User: The target is a bacterial DUF2442 domain-containing protein.

Target sequence: MIPATINITAAEQVGDYALRLSFDDGTVQTVDFKPFLSLSRHPAIRAYLEPERFAGFSIEYGELVWGDYDLCFPIADLYRNRLMSDTELEAAA

Starting minibinder: SSEKREKLYKRIFEFILKKLIEEKKQAEKNGKKITKKQVKRRINEVRFKLYLINPEVSEDIEGFDKFIESAFKEIWKLLQ

All structures and binding outcomes here are computed, with no measurements behind them.

With this minibinder as the template, what does S58→A do?

Expert: Predicted binding is stronger. In binder helix 3, serine has no steady target contact, while alanine just brushes target R41. Alanine's preference for helices may also help. This variant becomes the template.

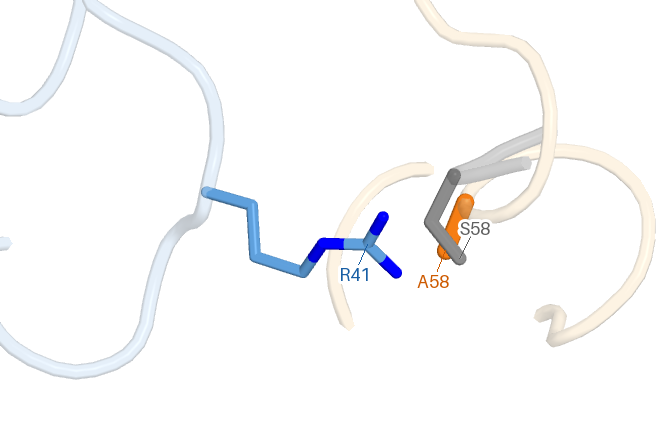
S58→A near target R41, with the old side chain gray, the new one orange and target residues blue. Throughout, dashed lines are the polar contacts of just the one model drawn; the discussion ignores those that don't recur across predictions.

User: What about K49→Y + A58→Y?

Expert: Predicted binding is much weaker, so the template stays. In helix 2, Y49 gains packing and hydrogen bonds but gives up lysine's salt bridges to target D77 and D86. Y58 rests against target R41. The lost charge pairing is a plausible cause, though either mutation could contribute.

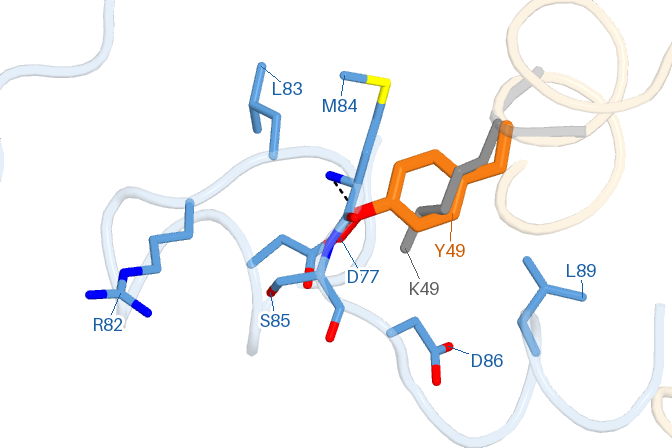
K49→Y with target D77, M84, D86 and L89.

User: And R42→H + E45→Y?

Expert: The pair greatly weakens predicted binding and is dropped. In the template's helix 2, R42 pairs with target E63, and E45 lies against target C72, F73 and P74. The variant cannot be placed reliably on the target, so its contacts are unknown.

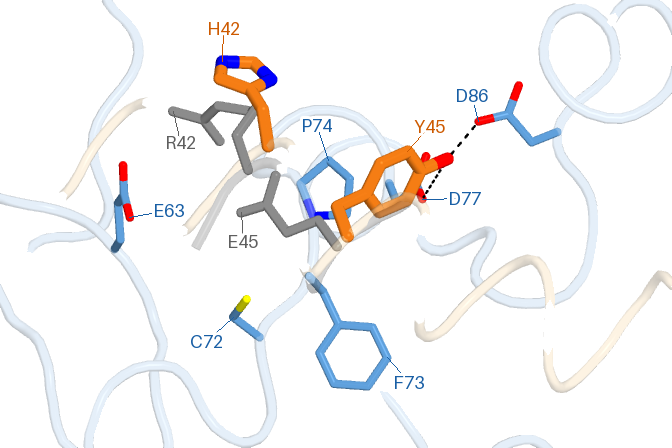
R42→H + E45→Y with target E63, C72, F73 and P74.

User: How does N44→S fare?

Expert: Binding is predicted to be far weaker, so N44 stays. Serine keeps this helix 2 position's hydrogen bond to the target Y69 backbone and adds contact with C72. The contacts do not explain the loss.

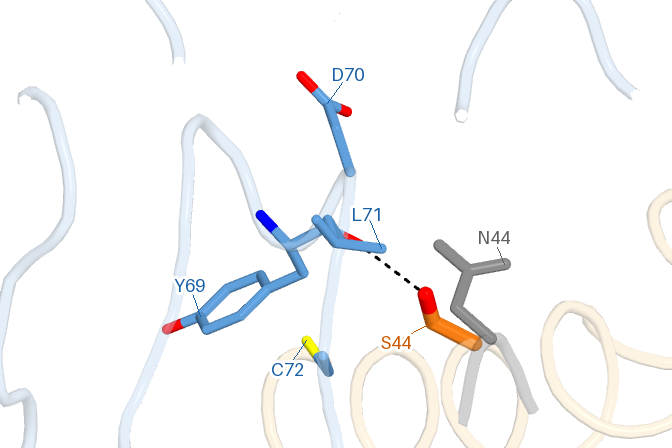
N44→S with target Y69 and C72.

User: What happens with L52→V + I53→H?

Expert: Predicted binding weakens sharply, and neither is kept. Late in helix 2, L52 nestles against target F36, L39 and M84, whereas valine meets F36 and S40. H53 leaves target L89 and E90 to hydrogen-bond with the L83 and S85 backbone. Poorer hydrophobic packing may outweigh those bonds.

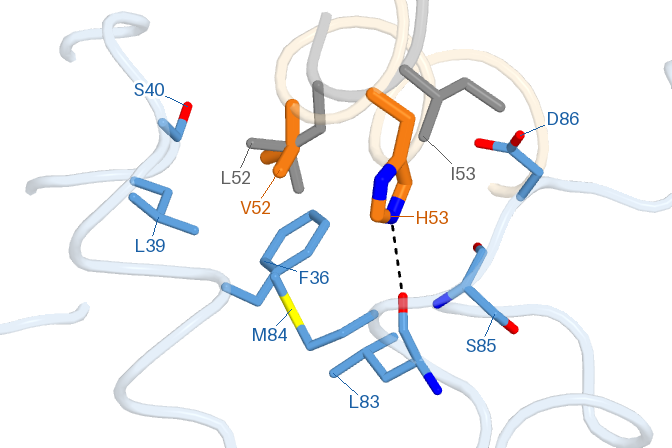
L52→V + I53→H with target F36, L39, M84 and S85.

User: And F48→N + D65→G?

Expert: This variant has stronger predicted binding and becomes the template. In helix 2, F48 lies against target I45, D70, L71 and C72. Asparagine keeps I45, reaches target F36 and hydrogen-bonds to the D70 backbone, suggesting that a small amide suits this partly polar spot. In helix 4, G65 loses aspartate's hydrogen bond to target H42, while binder R41 gains a salt bridge to target E60. Neither mutation can be credited alone.

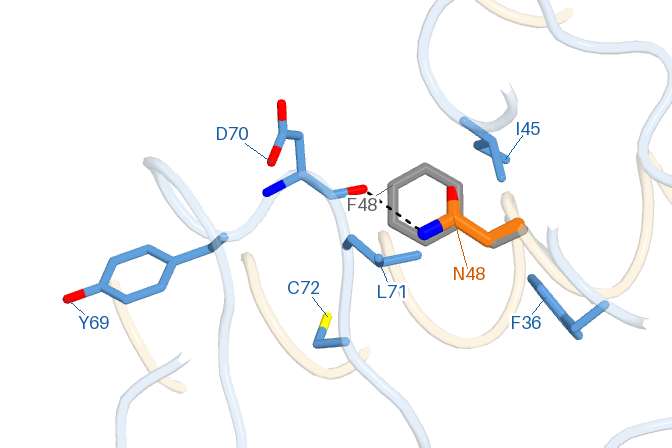
F48→N with target F36, I45 and D70.

User: What does L50→M + I53→V do?

Expert: It weakens predicted binding and is set aside. Methionine preserves leucine's contact with target L89, but the shorter V53 loses target E90 and only grazes M84 and D86, possibly loosening the end of helix 2.

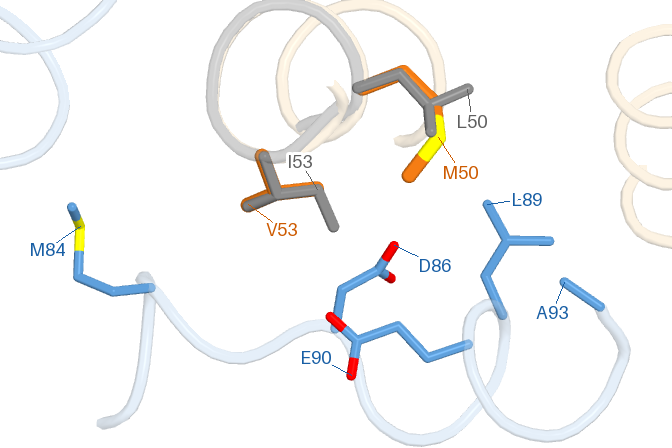
L50→M + I53→V with target M84, D86, L89 and E90.

User: How about E45→K?

Expert: Predicted binding is much weaker, so E45 remains. Lysine replaces a like-charge approach to target E63 with a salt bridge and keeps the same packing partners. However, binder R42 loses its bridge to target E63, and binder R41 its bridge to target E60. The added positive charge may compete with these arginines.

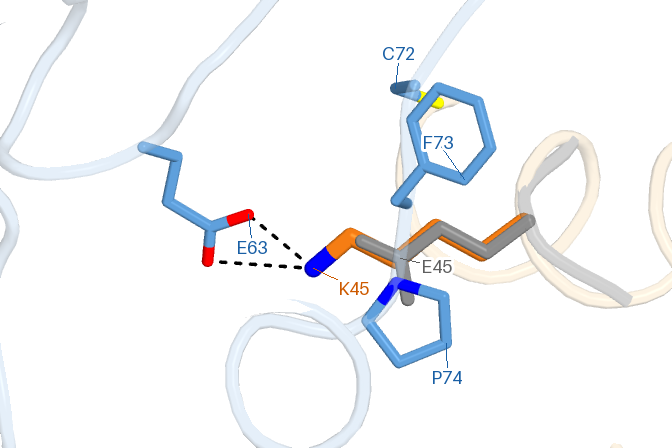
E45→K with target E63, C72, F73 and P74.

User: And binder R41→N + I61→E?

Expert: Far weaker binding is predicted, and the template stands. N41 has just a hydrogen bond to target E63, where arginine bridges E60 and E63 and leans on V65 and Y69. In helix 4, E61 loses isoleucine's packing against target R41 and H42. Both losses may matter.

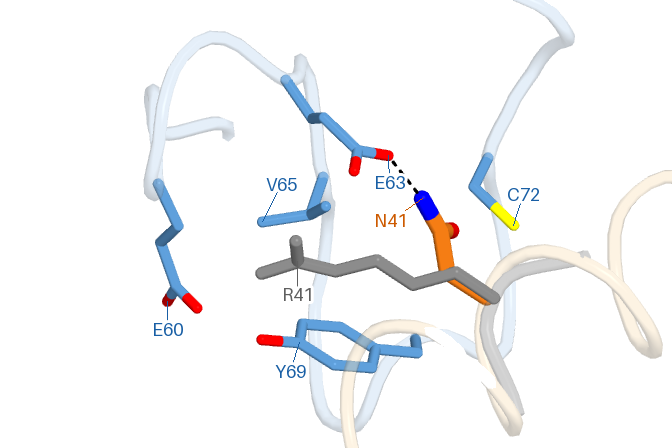
R41→N with target E60, E63, V65 and Y69.

User: What about R11→Y + Y51→F?

Expert: Together they make predicted binding much weaker, so neither carries forward. In helix 1, Y11 hydrogen-bonds to the target backbone at E88 instead of A92. F51 still touches target H42, but binder L8 loses target A93. Helix 1 may sit less well, though the missing hydroxyl at 51 could also count.

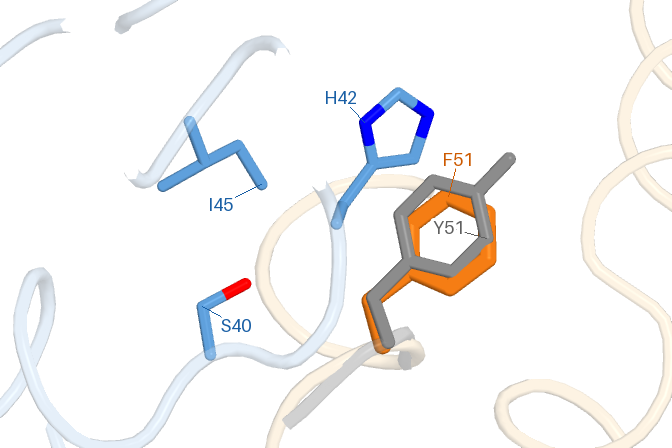
Y51→F with target S40, H42 and I45.

User: And K19→M + I61→F?

Expert: Predicted binding is weaker, leaving the template as it is. M19 in helix 1 loses lysine's salt bridge to target E88. F61 keeps target H42 but trades target R41 for P43, so the ring may fit less well than isoleucine.

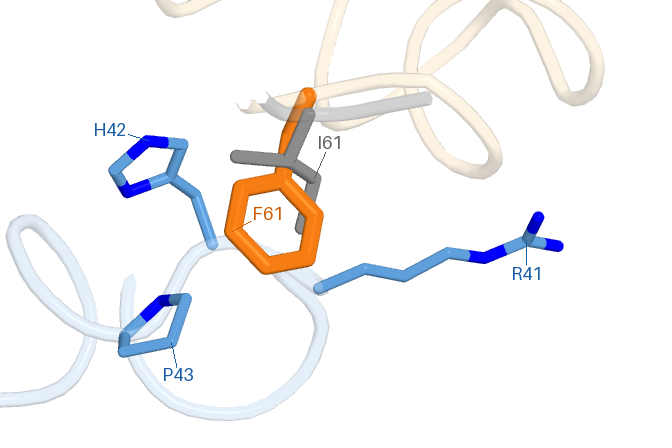
I61→F with target R41, H42 and P43.

User: How does F15→Y + R41→Q compare?

Expert: Predicted binding is about the same, and the template is retained. In helix 1, Y15 covers target E88, L89 and A92 as phenylalanine does. Q41 loses both salt bridges but hydrogen-bonds to target E63 and lies against Y69 and C72. A long polar side chain may suffice there, at least alongside Y15.

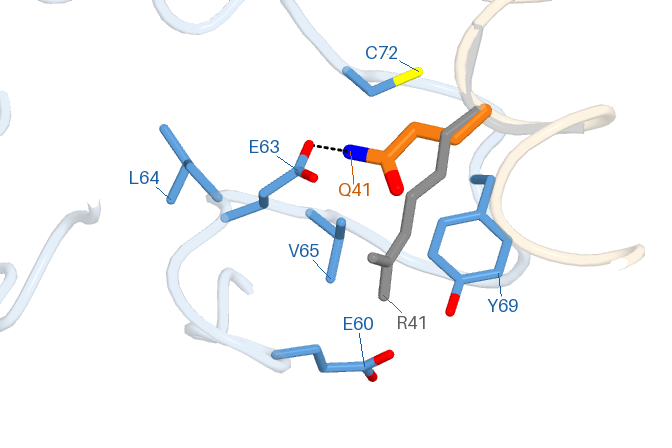
R41→Q with target E60, E63, Y69 and C72.

User: What about F15→M + N54→F?

Expert: This variant is predicted to bind much more weakly and is dropped. M15 keeps target E88 and L89 but loses A92. Loop residue 54 goes from skimming target A93 to pressing on L89 and A93. That added packing may be disruptive, or fail to offset the ring lost at 15.

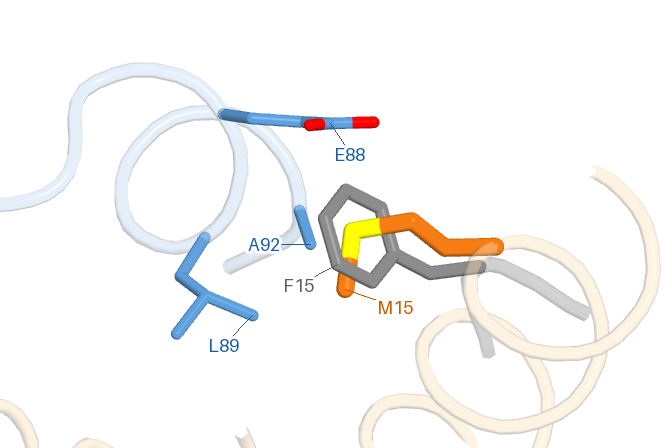
F15→M with target E88, L89 and A92.

User: And R11→K + I53→V?

Expert: Predicted binding comes out far weaker, so both are discarded. K11 touches target A92 and A93 without arginine's hydrogen bond to the A92 backbone. V53 loses target E90 and scarcely reaches M84. Binder K49 also loses its bridge to target D86, which may add to the cost.

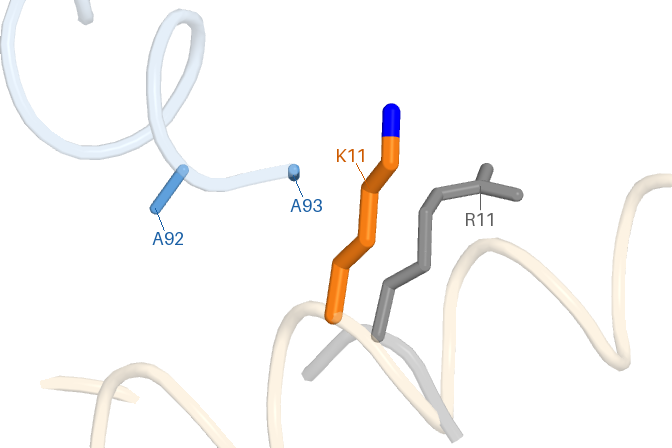
R11→K with target A92 and A93.

User: What does K19→M do alone?

Expert: Predicted binding is essentially unchanged, and the template keeps K19. The salt bridge to target E88 disappears and seems dispensable, which points to I61→F as the likelier liability in the earlier pair.

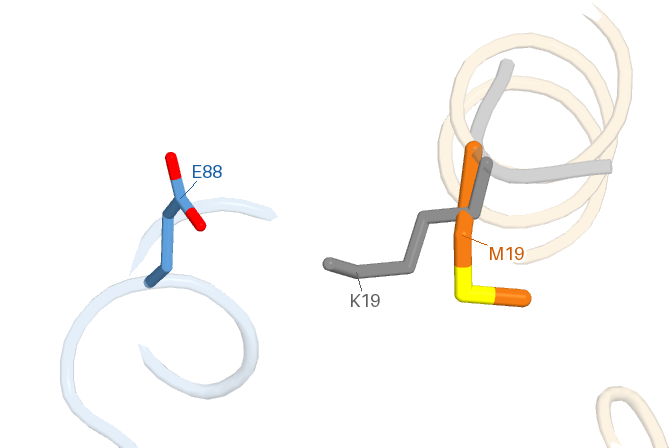
K19→M with target E88.

User: And K49→T?

Expert: It makes predicted binding much weaker, so K49 stays. Short, neutral threonine still touches target L89 but cannot form salt bridges with D77 and D86. As with tyrosine, this suggests that the acidic pair needs a positive partner.

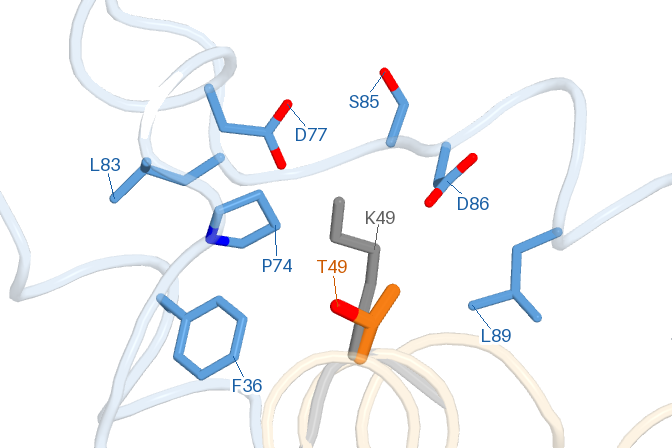
K49→T with target D77, D86 and L89.

User: How about F15→L?

Expert: Weaker binding is predicted, and F15 remains. Like methionine, leucine holds target E88 and L89 but misses A92. An aromatic ring probably spans this stretch of target helix better.

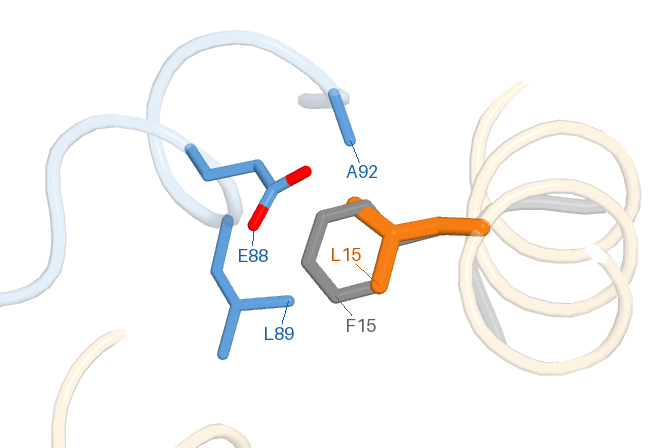
F15→L with target E88, L89 and A92.

User: What happens with L52→W?

Expert: Predicted binding weakens greatly, so L52 is kept. Tryptophan retains target F36 and M84 but loses L39, as valine does. This hydrophobic patch seems to favor leucine's shape over extra bulk.

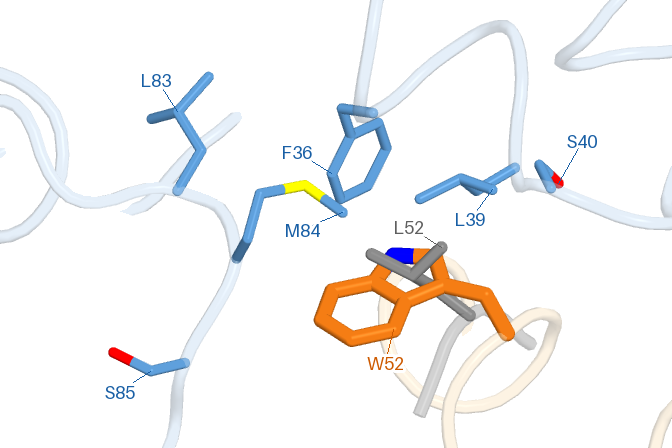
L52→W with target F36, L39 and M84.

User: And binder R41→K + N48→F?

Expert: Predicted binding is far weaker, and neither is adopted. K41 bridges target E63 but not E60. F48 recovers its original packing but forfeits the hydrogen bond to the target D70 backbone, as does neighboring binder R47. This fits a useful role for N48 without isolating it.

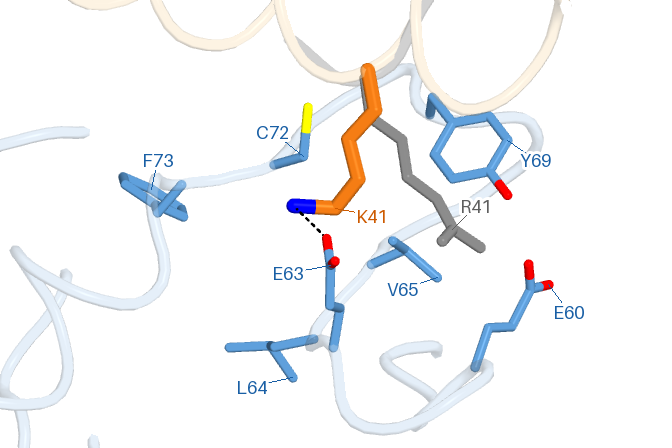
R41→K with target E60, E63, V65 and Y69.

User: Which design is best overall, and what does this target want?

Expert: The best carries S58→A + F48→N + D65→G, with much stronger predicted binding than the start.

Final sequence: SSEKREKLYKRIFEFILKKLIEEKKQAEKNGKKITKKQVKRRINEVRNKLYLINPEVAEDIEGFGKFIESAFKEIWKLLQ

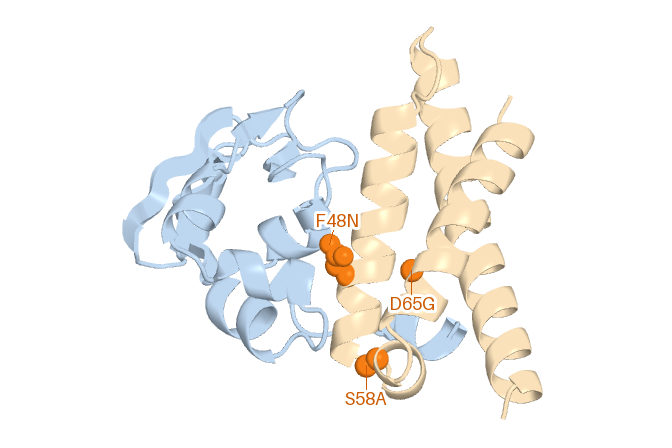
The final complex, with the target pale blue, the binder pale orange and side chains that differ from the start as orange spheres.

The predictions favor an interface carried by binder helix 2: positive K49 for target D77 and D86, leucine at 52 for target F36, L39 and M84, and asparagine at 44, and probably 48, against the target backbone. Near target E63, they favor keeping binder E45 beside R42 and a long polar residue at 41, arginine or possibly glutamine.

On the binder's flanks, they favor an aromatic ring at 15, alanine at 58 and, less certainly, R11, I53 and I61. They argue against removing the charge at 49, shortening 44, resizing 52, or adding a lysine at 45 whose salt bridge comes at its neighbors' expense.